# Nanobody variants against a bacterial TusA-related sulfurtransferase

An arginine in the loop just beyond the first strand of a bacterial TusA-related sulfurtransferase marked one end of the site examined here. The site ran back along that strand to the target's N-terminal methionine. All structures and outcomes reported below were computed, and they remain plausible predictions that no experiment has checked.

Target sequence: MTEILDERGLSCPQPVLDTLKTLPSVQGGKLSVLVDTEAARENVARAAESKGWQLASVDEKDGDYTLHLVKKS

Starting nanobody: EVQLVESGGGVVQPGRSLRLSCAASGFTLSDYFNHWVRQAPGKGLEWIGNILRGGTTYYNPSLKSLVTISRDDSTNTLYLQMNSLRAEDTAIYYCARGEPRRASFPGLHYWGKGTLVTVSS

Backbone model:
Amino acid sequence: MTEILDERGLSCPQPVLDTLKTLPSVQGGKLSVLVDTEAARENVARAAESKGWQLASVDEKDGDYTLHLVKKS
Amino acid sequence: EVQLVESGGGVVQPGRSLRLSCAASGFTLSDYFNHWVRQAPGKGLEWIGNILRGGTTYYNPSLKSLVTISRDDSTNTLYLQMNSLRAEDTAIYYCARGEPRRASFPGLHYWGKGTLVTVSS
Repeated sequence: MTEILDERGLSCPQPVLDTLKTLPSVQGGKLSVLVDTEAARENVARAAESKGWQLASVDEKDGDYTLHLVKKS
Repeated sequence: EVQLVESGGGVVQPGRSLRLSCAASGFTLSDYFNHWVRQAPGKGLEWIGNILRGGTTYYNPSLKSLVTISRDDSTNTLYLQMNSLRAEDTAIYYCARGEPRRASFPGLHYWGKGTLVTVSS
């Protein structure tokens, strides 16, 4: 399964901090991060990109965003 | 003390449906990722799916059309609905508690004792 990190309901900057803490331990080079604000969506993606990951896609449902991150080779 | 107790297993005919229950105590189900996992006789563990805070579910792609996971927060109970059962669905079915905000498999630490489902004519 693709690993999942649920950051919904957390205030800035916690979604970014948790994402950065998690990325080094992800097996398989894929992580899905759930957030519920546009700010978290943008900031989590930007932070992940700074660490050699890229945003492959974003799903949106009912005000929630799922960021599908993949590790760059 | 964290406890998970599965129930609803038994002998069922092919083509029938069955709903398994997982009663949780010592924690609130909705604060964690919760999983269903099964193990056929002599086989390894097969992840079925999970349910997150807010009710979002993810499924093993090979089982997605056959199963539904749900949760009743008022009774702190997790459910697995299984449809169109076949002999290959014979297994011990476990519920397991994941982490509060992160799901990965394998590596789950809190498991029930399991409930046996036998699909036989």

Numbering is sequential along each chain and follows no antibody scheme. Residues belong to the binder unless assigned to the target. In the starting design, Arg101 and Ala103 of CDR3 formed main-chain hydrogen bonds with target Asp6 and Ile4, respectively. Phe33 and Tyr58 lay against target Ile4, and Trp47 and Phe105 against target Met1. Each mutant was compared with the template, meaning the best design up to that point.

## p.Phe105Met

The calculation favored p.Phe105Met, which became the template. Both the old and the new CDR3 side chain rested against target Met1, and His35 now packed there too. A flexible thioether may have accommodated the target's terminus more easily than a rigid ring.

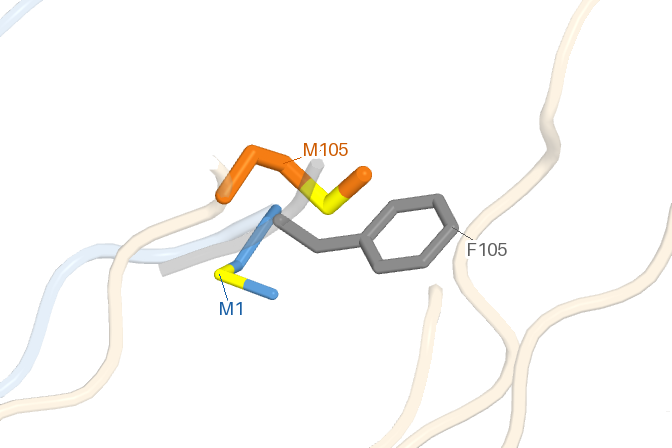
The p.Phe105Met edit beside target Met1, with the old side chain in gray, the new one in orange and the target in blue. Each close-up shows one of several predicted models, with close polar atoms joined by dashes; the discussion ignores those that don't recur across predictions.

## p.Tyr58Phe

The p.Tyr58Phe edit was favored and carried forward. In CDR2, tyrosine had packed only against target Ile4, whereas phenylalanine also reached target Leu34 and Thr66. Removing the hydroxyl probably let the ring settle into this largely nonpolar patch without burying a polar group.

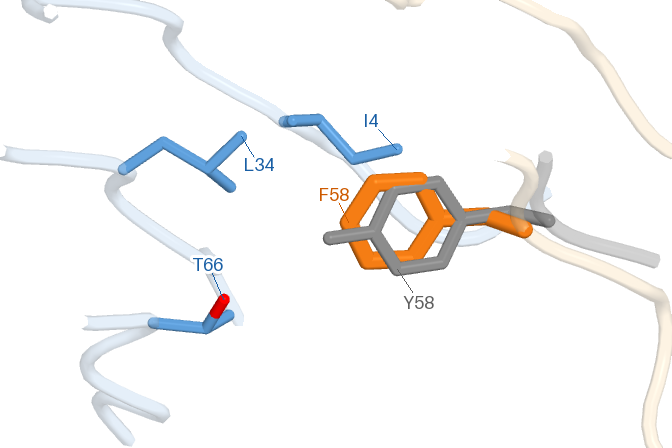
The p.Tyr58Phe edit with target Ile4, Leu34 and Thr66.

## p.Leu52Asp

The p.Leu52Asp mutant was strongly disfavored and was set aside. Leu52, in CDR2, had only grazed target Asp6, Arg8 and Leu34, yet with aspartate the binder could not be placed reliably. A carboxylate near target Asp6 may have introduced repulsion.

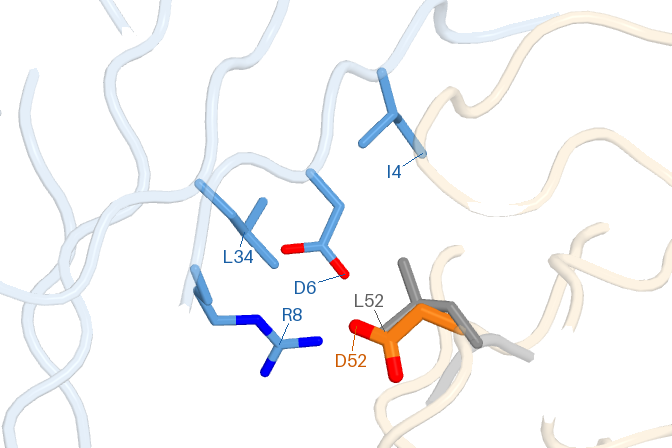
The p.Leu52Asp mutant laid onto the template's pose, with target Ile4, Asp6, Arg8 and Leu34.

## p.Gly54Tyr

With p.Gly54Tyr, the design was favored by the calculation and replaced the template. Glycine had made no lasting contact from this CDR2 position, while tyrosine lay against target Arg8. Aromatic rings pair well with arginine's flat, charged end, and the added contact apparently outweighed the loss of packing between Leu108 and target Met1.

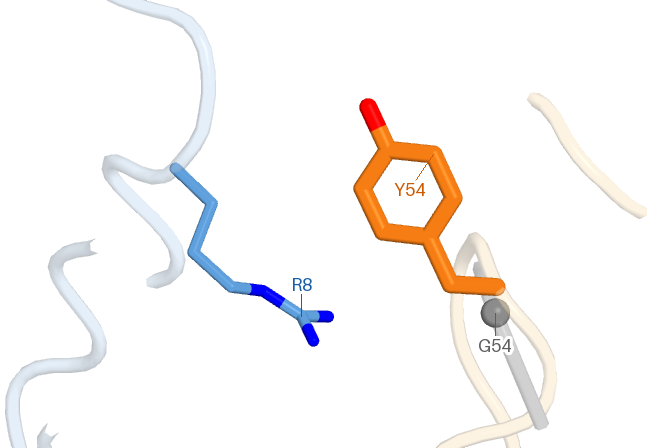
The p.Gly54Tyr edit beside target Arg8.

## p.Leu108Ile

The calculation favored p.Leu108Ile, and the edit joined the template. Neither side chain held a steady contact with the target from this CDR3 position, so the contacts did not explain the gain.

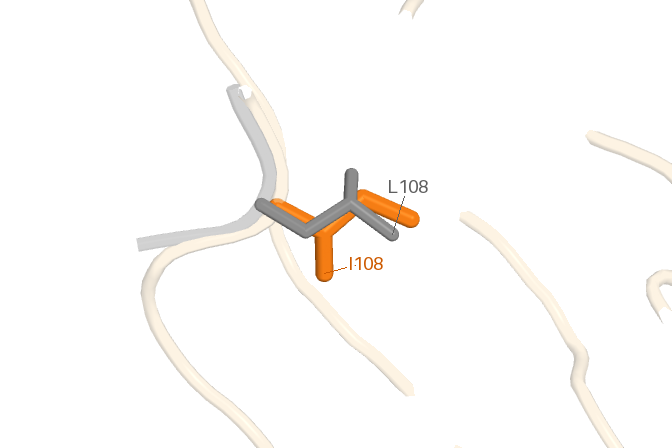
The p.Leu108Ile edit, with no target residue near enough to draw.

## p.Thr56Glu

The p.Thr56Glu edit was heavily disfavored and was not kept. In CDR2, threonine's hydrogen bond to target Arg8 became a salt bridge, but the new carboxylate also approached target Asp64. Meanwhile, Arg53 lost its backbone hydrogen bond to target Arg8, Leu52 its packing on target Asp6, and Phe58 its contact with target Leu34. Repulsion and disturbed neighbors seemingly cost more than the ion pair returned.

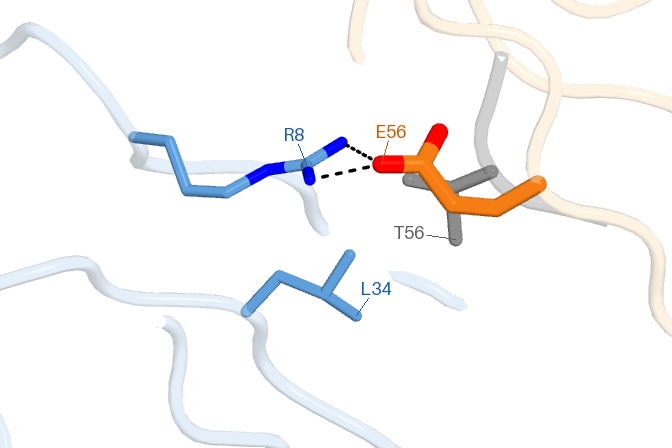
The p.Thr56Glu edit with target Arg8 and Leu34.

## p.Leu52Ala

The calculation was essentially indifferent to p.Leu52Ala, so the template kept leucine. Leu52 by now packed against target Asp6, whereas alanine merely brushed target Arg8. Arg102 also lost its hydrogen bond to the backbone of target Ser25. This tolerance suggested that aspartate at position 52 had suffered from its charge more than from lost bulk.

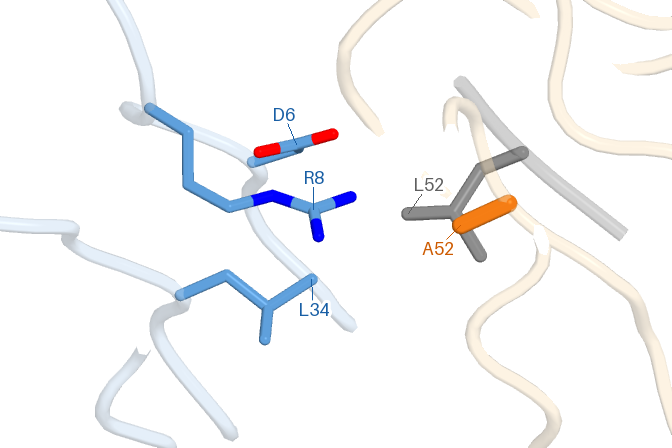
The p.Leu52Ala edit with target Asp6, Arg8 and Leu34.

## p.Arg101Ile

The p.Arg101Ile mutant was strongly disfavored, leaving the template unchanged. Besides its main-chain pairing with target Asp6, this CDR3 arginine had hydrogen-bonded to the backbone of target Asp6 and Arg8 and leaned on target Leu10. Isoleucine, whose side chain cannot donate hydrogen bonds, yielded no dependable model of the complex.

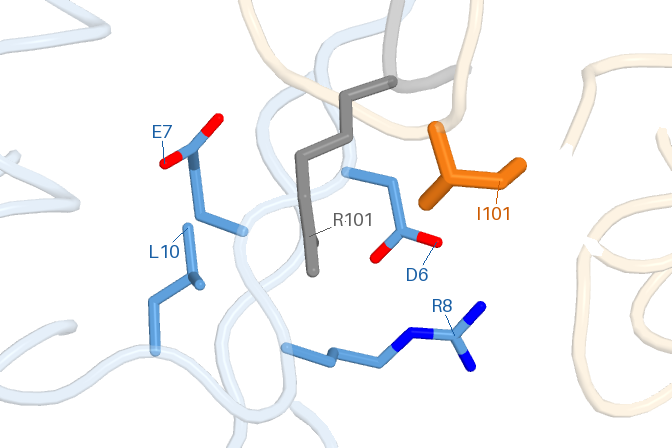
The p.Arg101Ile mutant laid onto the template's pose, with target Asp6, Glu7, Arg8 and Leu10.

## p.Arg101Lys

The calculation sharply disfavored p.Arg101Lys, and arginine stayed. Lysine preserved the main-chain pairing with target Asp6 but lost the other hydrogen bonds and the packing against target Leu10. Arg102 again let go of the backbone of target Ser25. Positive charge alone appeared insufficient, probably because an amine cannot reproduce the planar spread of donors in a guanidinium group.

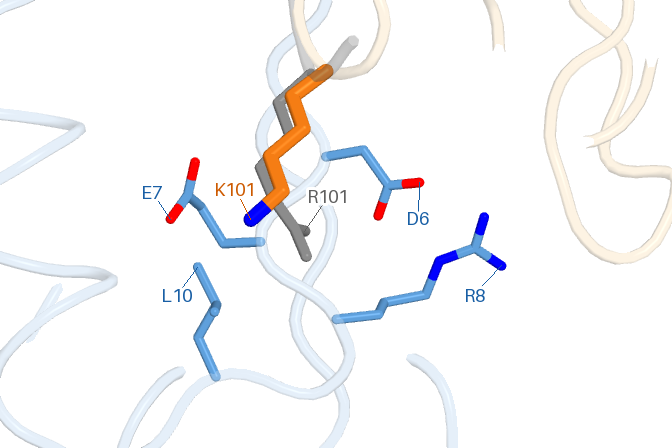
The p.Arg101Lys edit with target Asp6, Glu7, Arg8 and Leu10.

## p.Arg101Leu

The p.Arg101Leu edit was disfavored by a wide margin and dropped. Arginine's contacts with target Asp6, Arg8 and Leu10 gave way to an uncertain placement of the binder. Leucine might in principle suit target Leu10, but nonpolar surface presumably could not replace the hydrogen bonds.

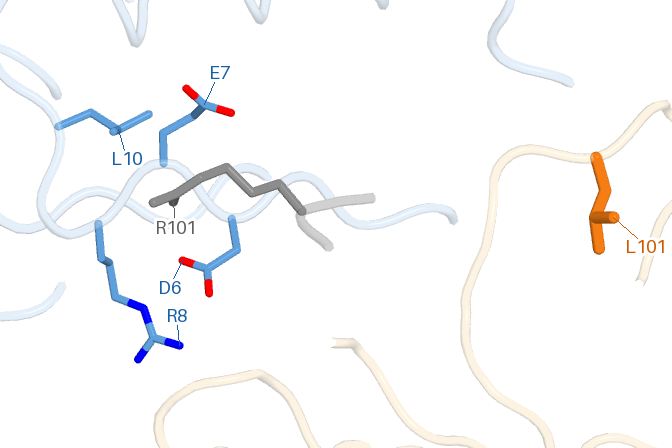
The p.Arg101Leu mutant laid onto the template's pose, with target Asp6, Glu7, Arg8 and Leu10.

## p.Ala103Asn

With p.Ala103Asn, the design was strongly disfavored, and the template stood. Asparagine retained alanine's packing and main-chain pairing with target Ile4, while adding contact with target Glu3 and hydrogen bonds to the backbone of target Thr2 and Ile4. These richer contacts did not account for the result. Crowding, or stripping water from the amide, may have penalized this CDR3 edit.

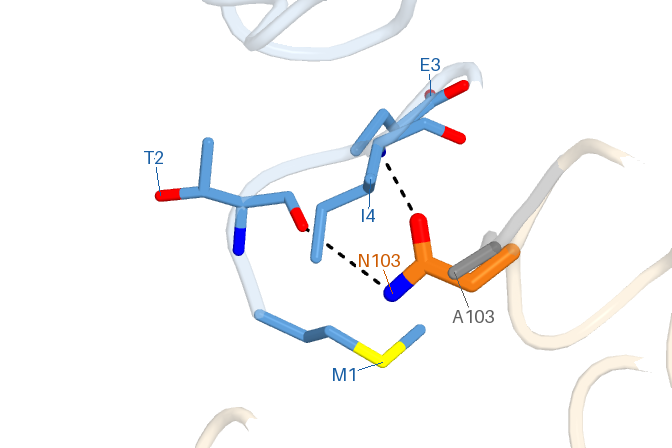
The p.Ala103Asn edit with target Met1, Thr2, Glu3 and Ile4.

## p.Tyr54Glu

The calculation heavily disfavored p.Tyr54Glu, so tyrosine remained. Glutamate still packed against target Arg8 and added a salt bridge to it, but sat near the like charge of target Asp6. Hydrogen bonds from Arg53 and Thr56 to target Arg8 disappeared, as did that from Arg102 to the backbone of target Ser25. The ion pair seemed to come at the expense of the surrounding CDR2 network.

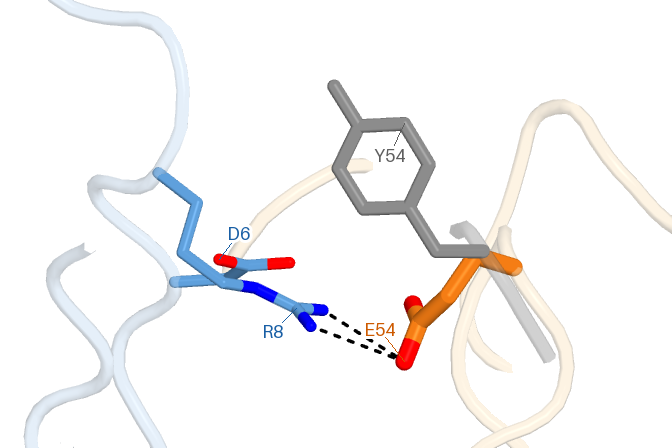
The p.Tyr54Glu edit with target Asp6 and Arg8.

## p.Arg101Ser

The p.Arg101Ser mutant was greatly disfavored and was discarded. No trustworthy arrangement of the complex emerged. Serine can form hydrogen bonds, but was probably too short to reach the backbone of target Asp6 and Arg8, or to touch target Leu10, as arginine had.

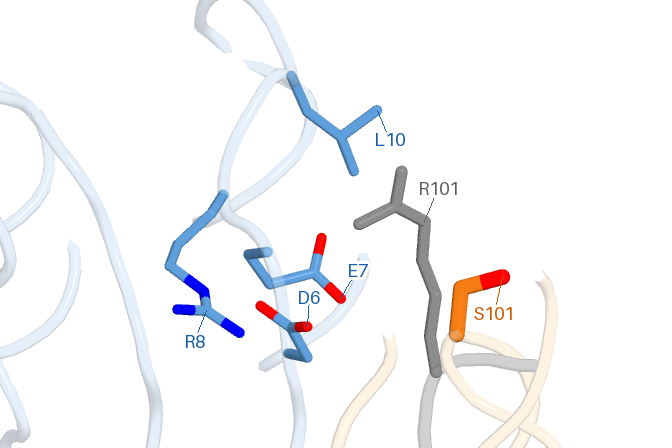
The p.Arg101Ser mutant laid onto the template's pose, with target Asp6, Glu7, Arg8 and Leu10.

## p.Tyr54Asp

The p.Tyr54Asp edit was strongly disfavored and did not enter the template. Aspartate exchanged tyrosine's packing on target Arg8 for a salt bridge, and Arg53, Thr56 and Arg102 lost the same hydrogen bonds as with glutamate. No close approach to target Asp6 appeared this time, making disruption around target Arg8 the likelier shared cause.

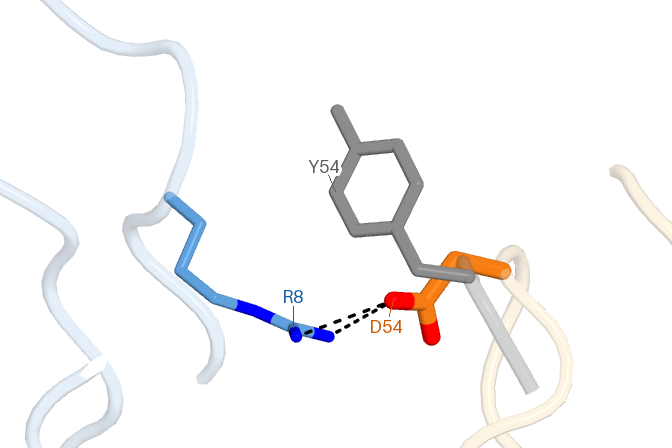
The p.Tyr54Asp edit beside target Arg8.

## p.Arg53Ser

The calculation disfavored p.Arg53Ser by a large margin, and the template was retained. Arg53, in CDR2, had formed a salt bridge with target Asp6 and a backbone hydrogen bond to target Arg8. Serine scarcely reached target Asp6, so the loss of those polar contacts was the probable cause.

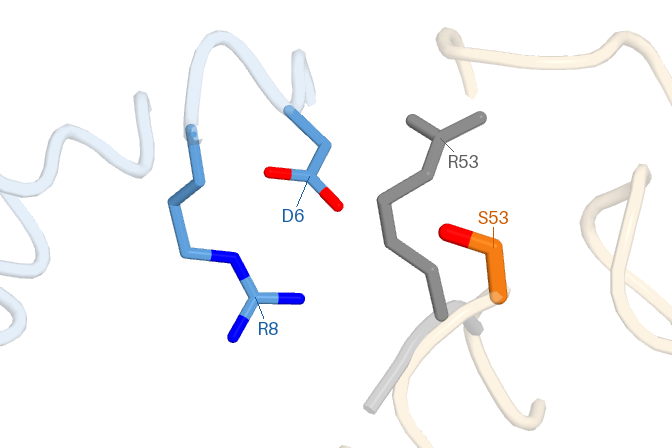
The p.Arg53Ser edit with target Asp6 and Arg8.

## p.His35Tyr

The p.His35Tyr mutant was strongly disfavored and was not adopted. His35, in CDR1, made only glancing contact with target Met1 in the template, and tyrosine left the binder without a reliable placement. That contact explained little, although the larger ring may have crowded neighboring binder residues.

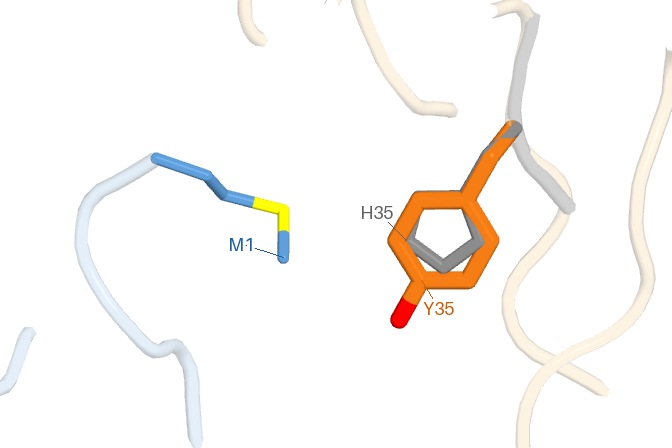
The p.His35Tyr mutant laid onto the template's pose, with target Met1.

## p.Gly54Tyr + p.Tyr58Phe + p.Phe105Met + p.Leu108Ile

The best design of the series combined these edits. It was strongly favored over the starting nanobody, and its interface was predicted with confidence.

Final nanobody: EVQLVESGGGVVQPGRSLRLSCAASGFTLSDYFNHWVRQAPGKGLEWIGNILRYGTTFYNPSLKSLVTISRDDSTNTLYLQMNSLRAEDTAIYYCARGEPRRASMPGIHYWGKGTLVTVSS

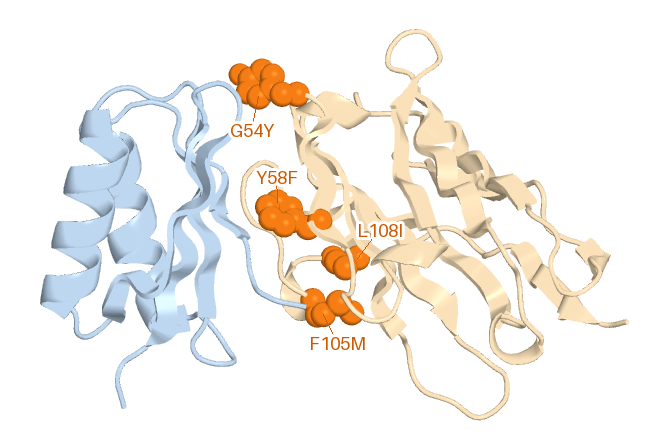
The whole final complex, with the target in pale blue, the binder in pale orange and side chains differing from the start as orange spheres.

## What the predictions favored against this target

The predictions favored a CDR3 that paired with the target's first strand through positions 101 and 103. Arginine at 101, bonding to the target backbone, outdid every replacement tried, including lysine, and small alanine was preferred to asparagine at 103. Arg102 engaged target Glu3, Thr22 and Ser25, while Phe33, Trp47 and Ser104 supplied packing, although none of these was varied.

Around target Asp6 and Arg8, the preferred CDR2 offered arginine at 53, an aromatic ring at 54 and a neutral hydrogen-bonding threonine at 56. Nonpolar side chains suited the rest, with phenylalanine at 58 over target Ile4, Leu34 and Thr66, and methionine at 105 against target Met1. Isoleucine was favored at 108 without steady contact, and position 52 accepted leucine or alanine.

The calculation argued against acidic residues at 52, 54 and 56, and against tyrosine at 35. In particular, it disfavored new salt bridges to target Arg8 that displaced the hydrogen bonds already holding that residue.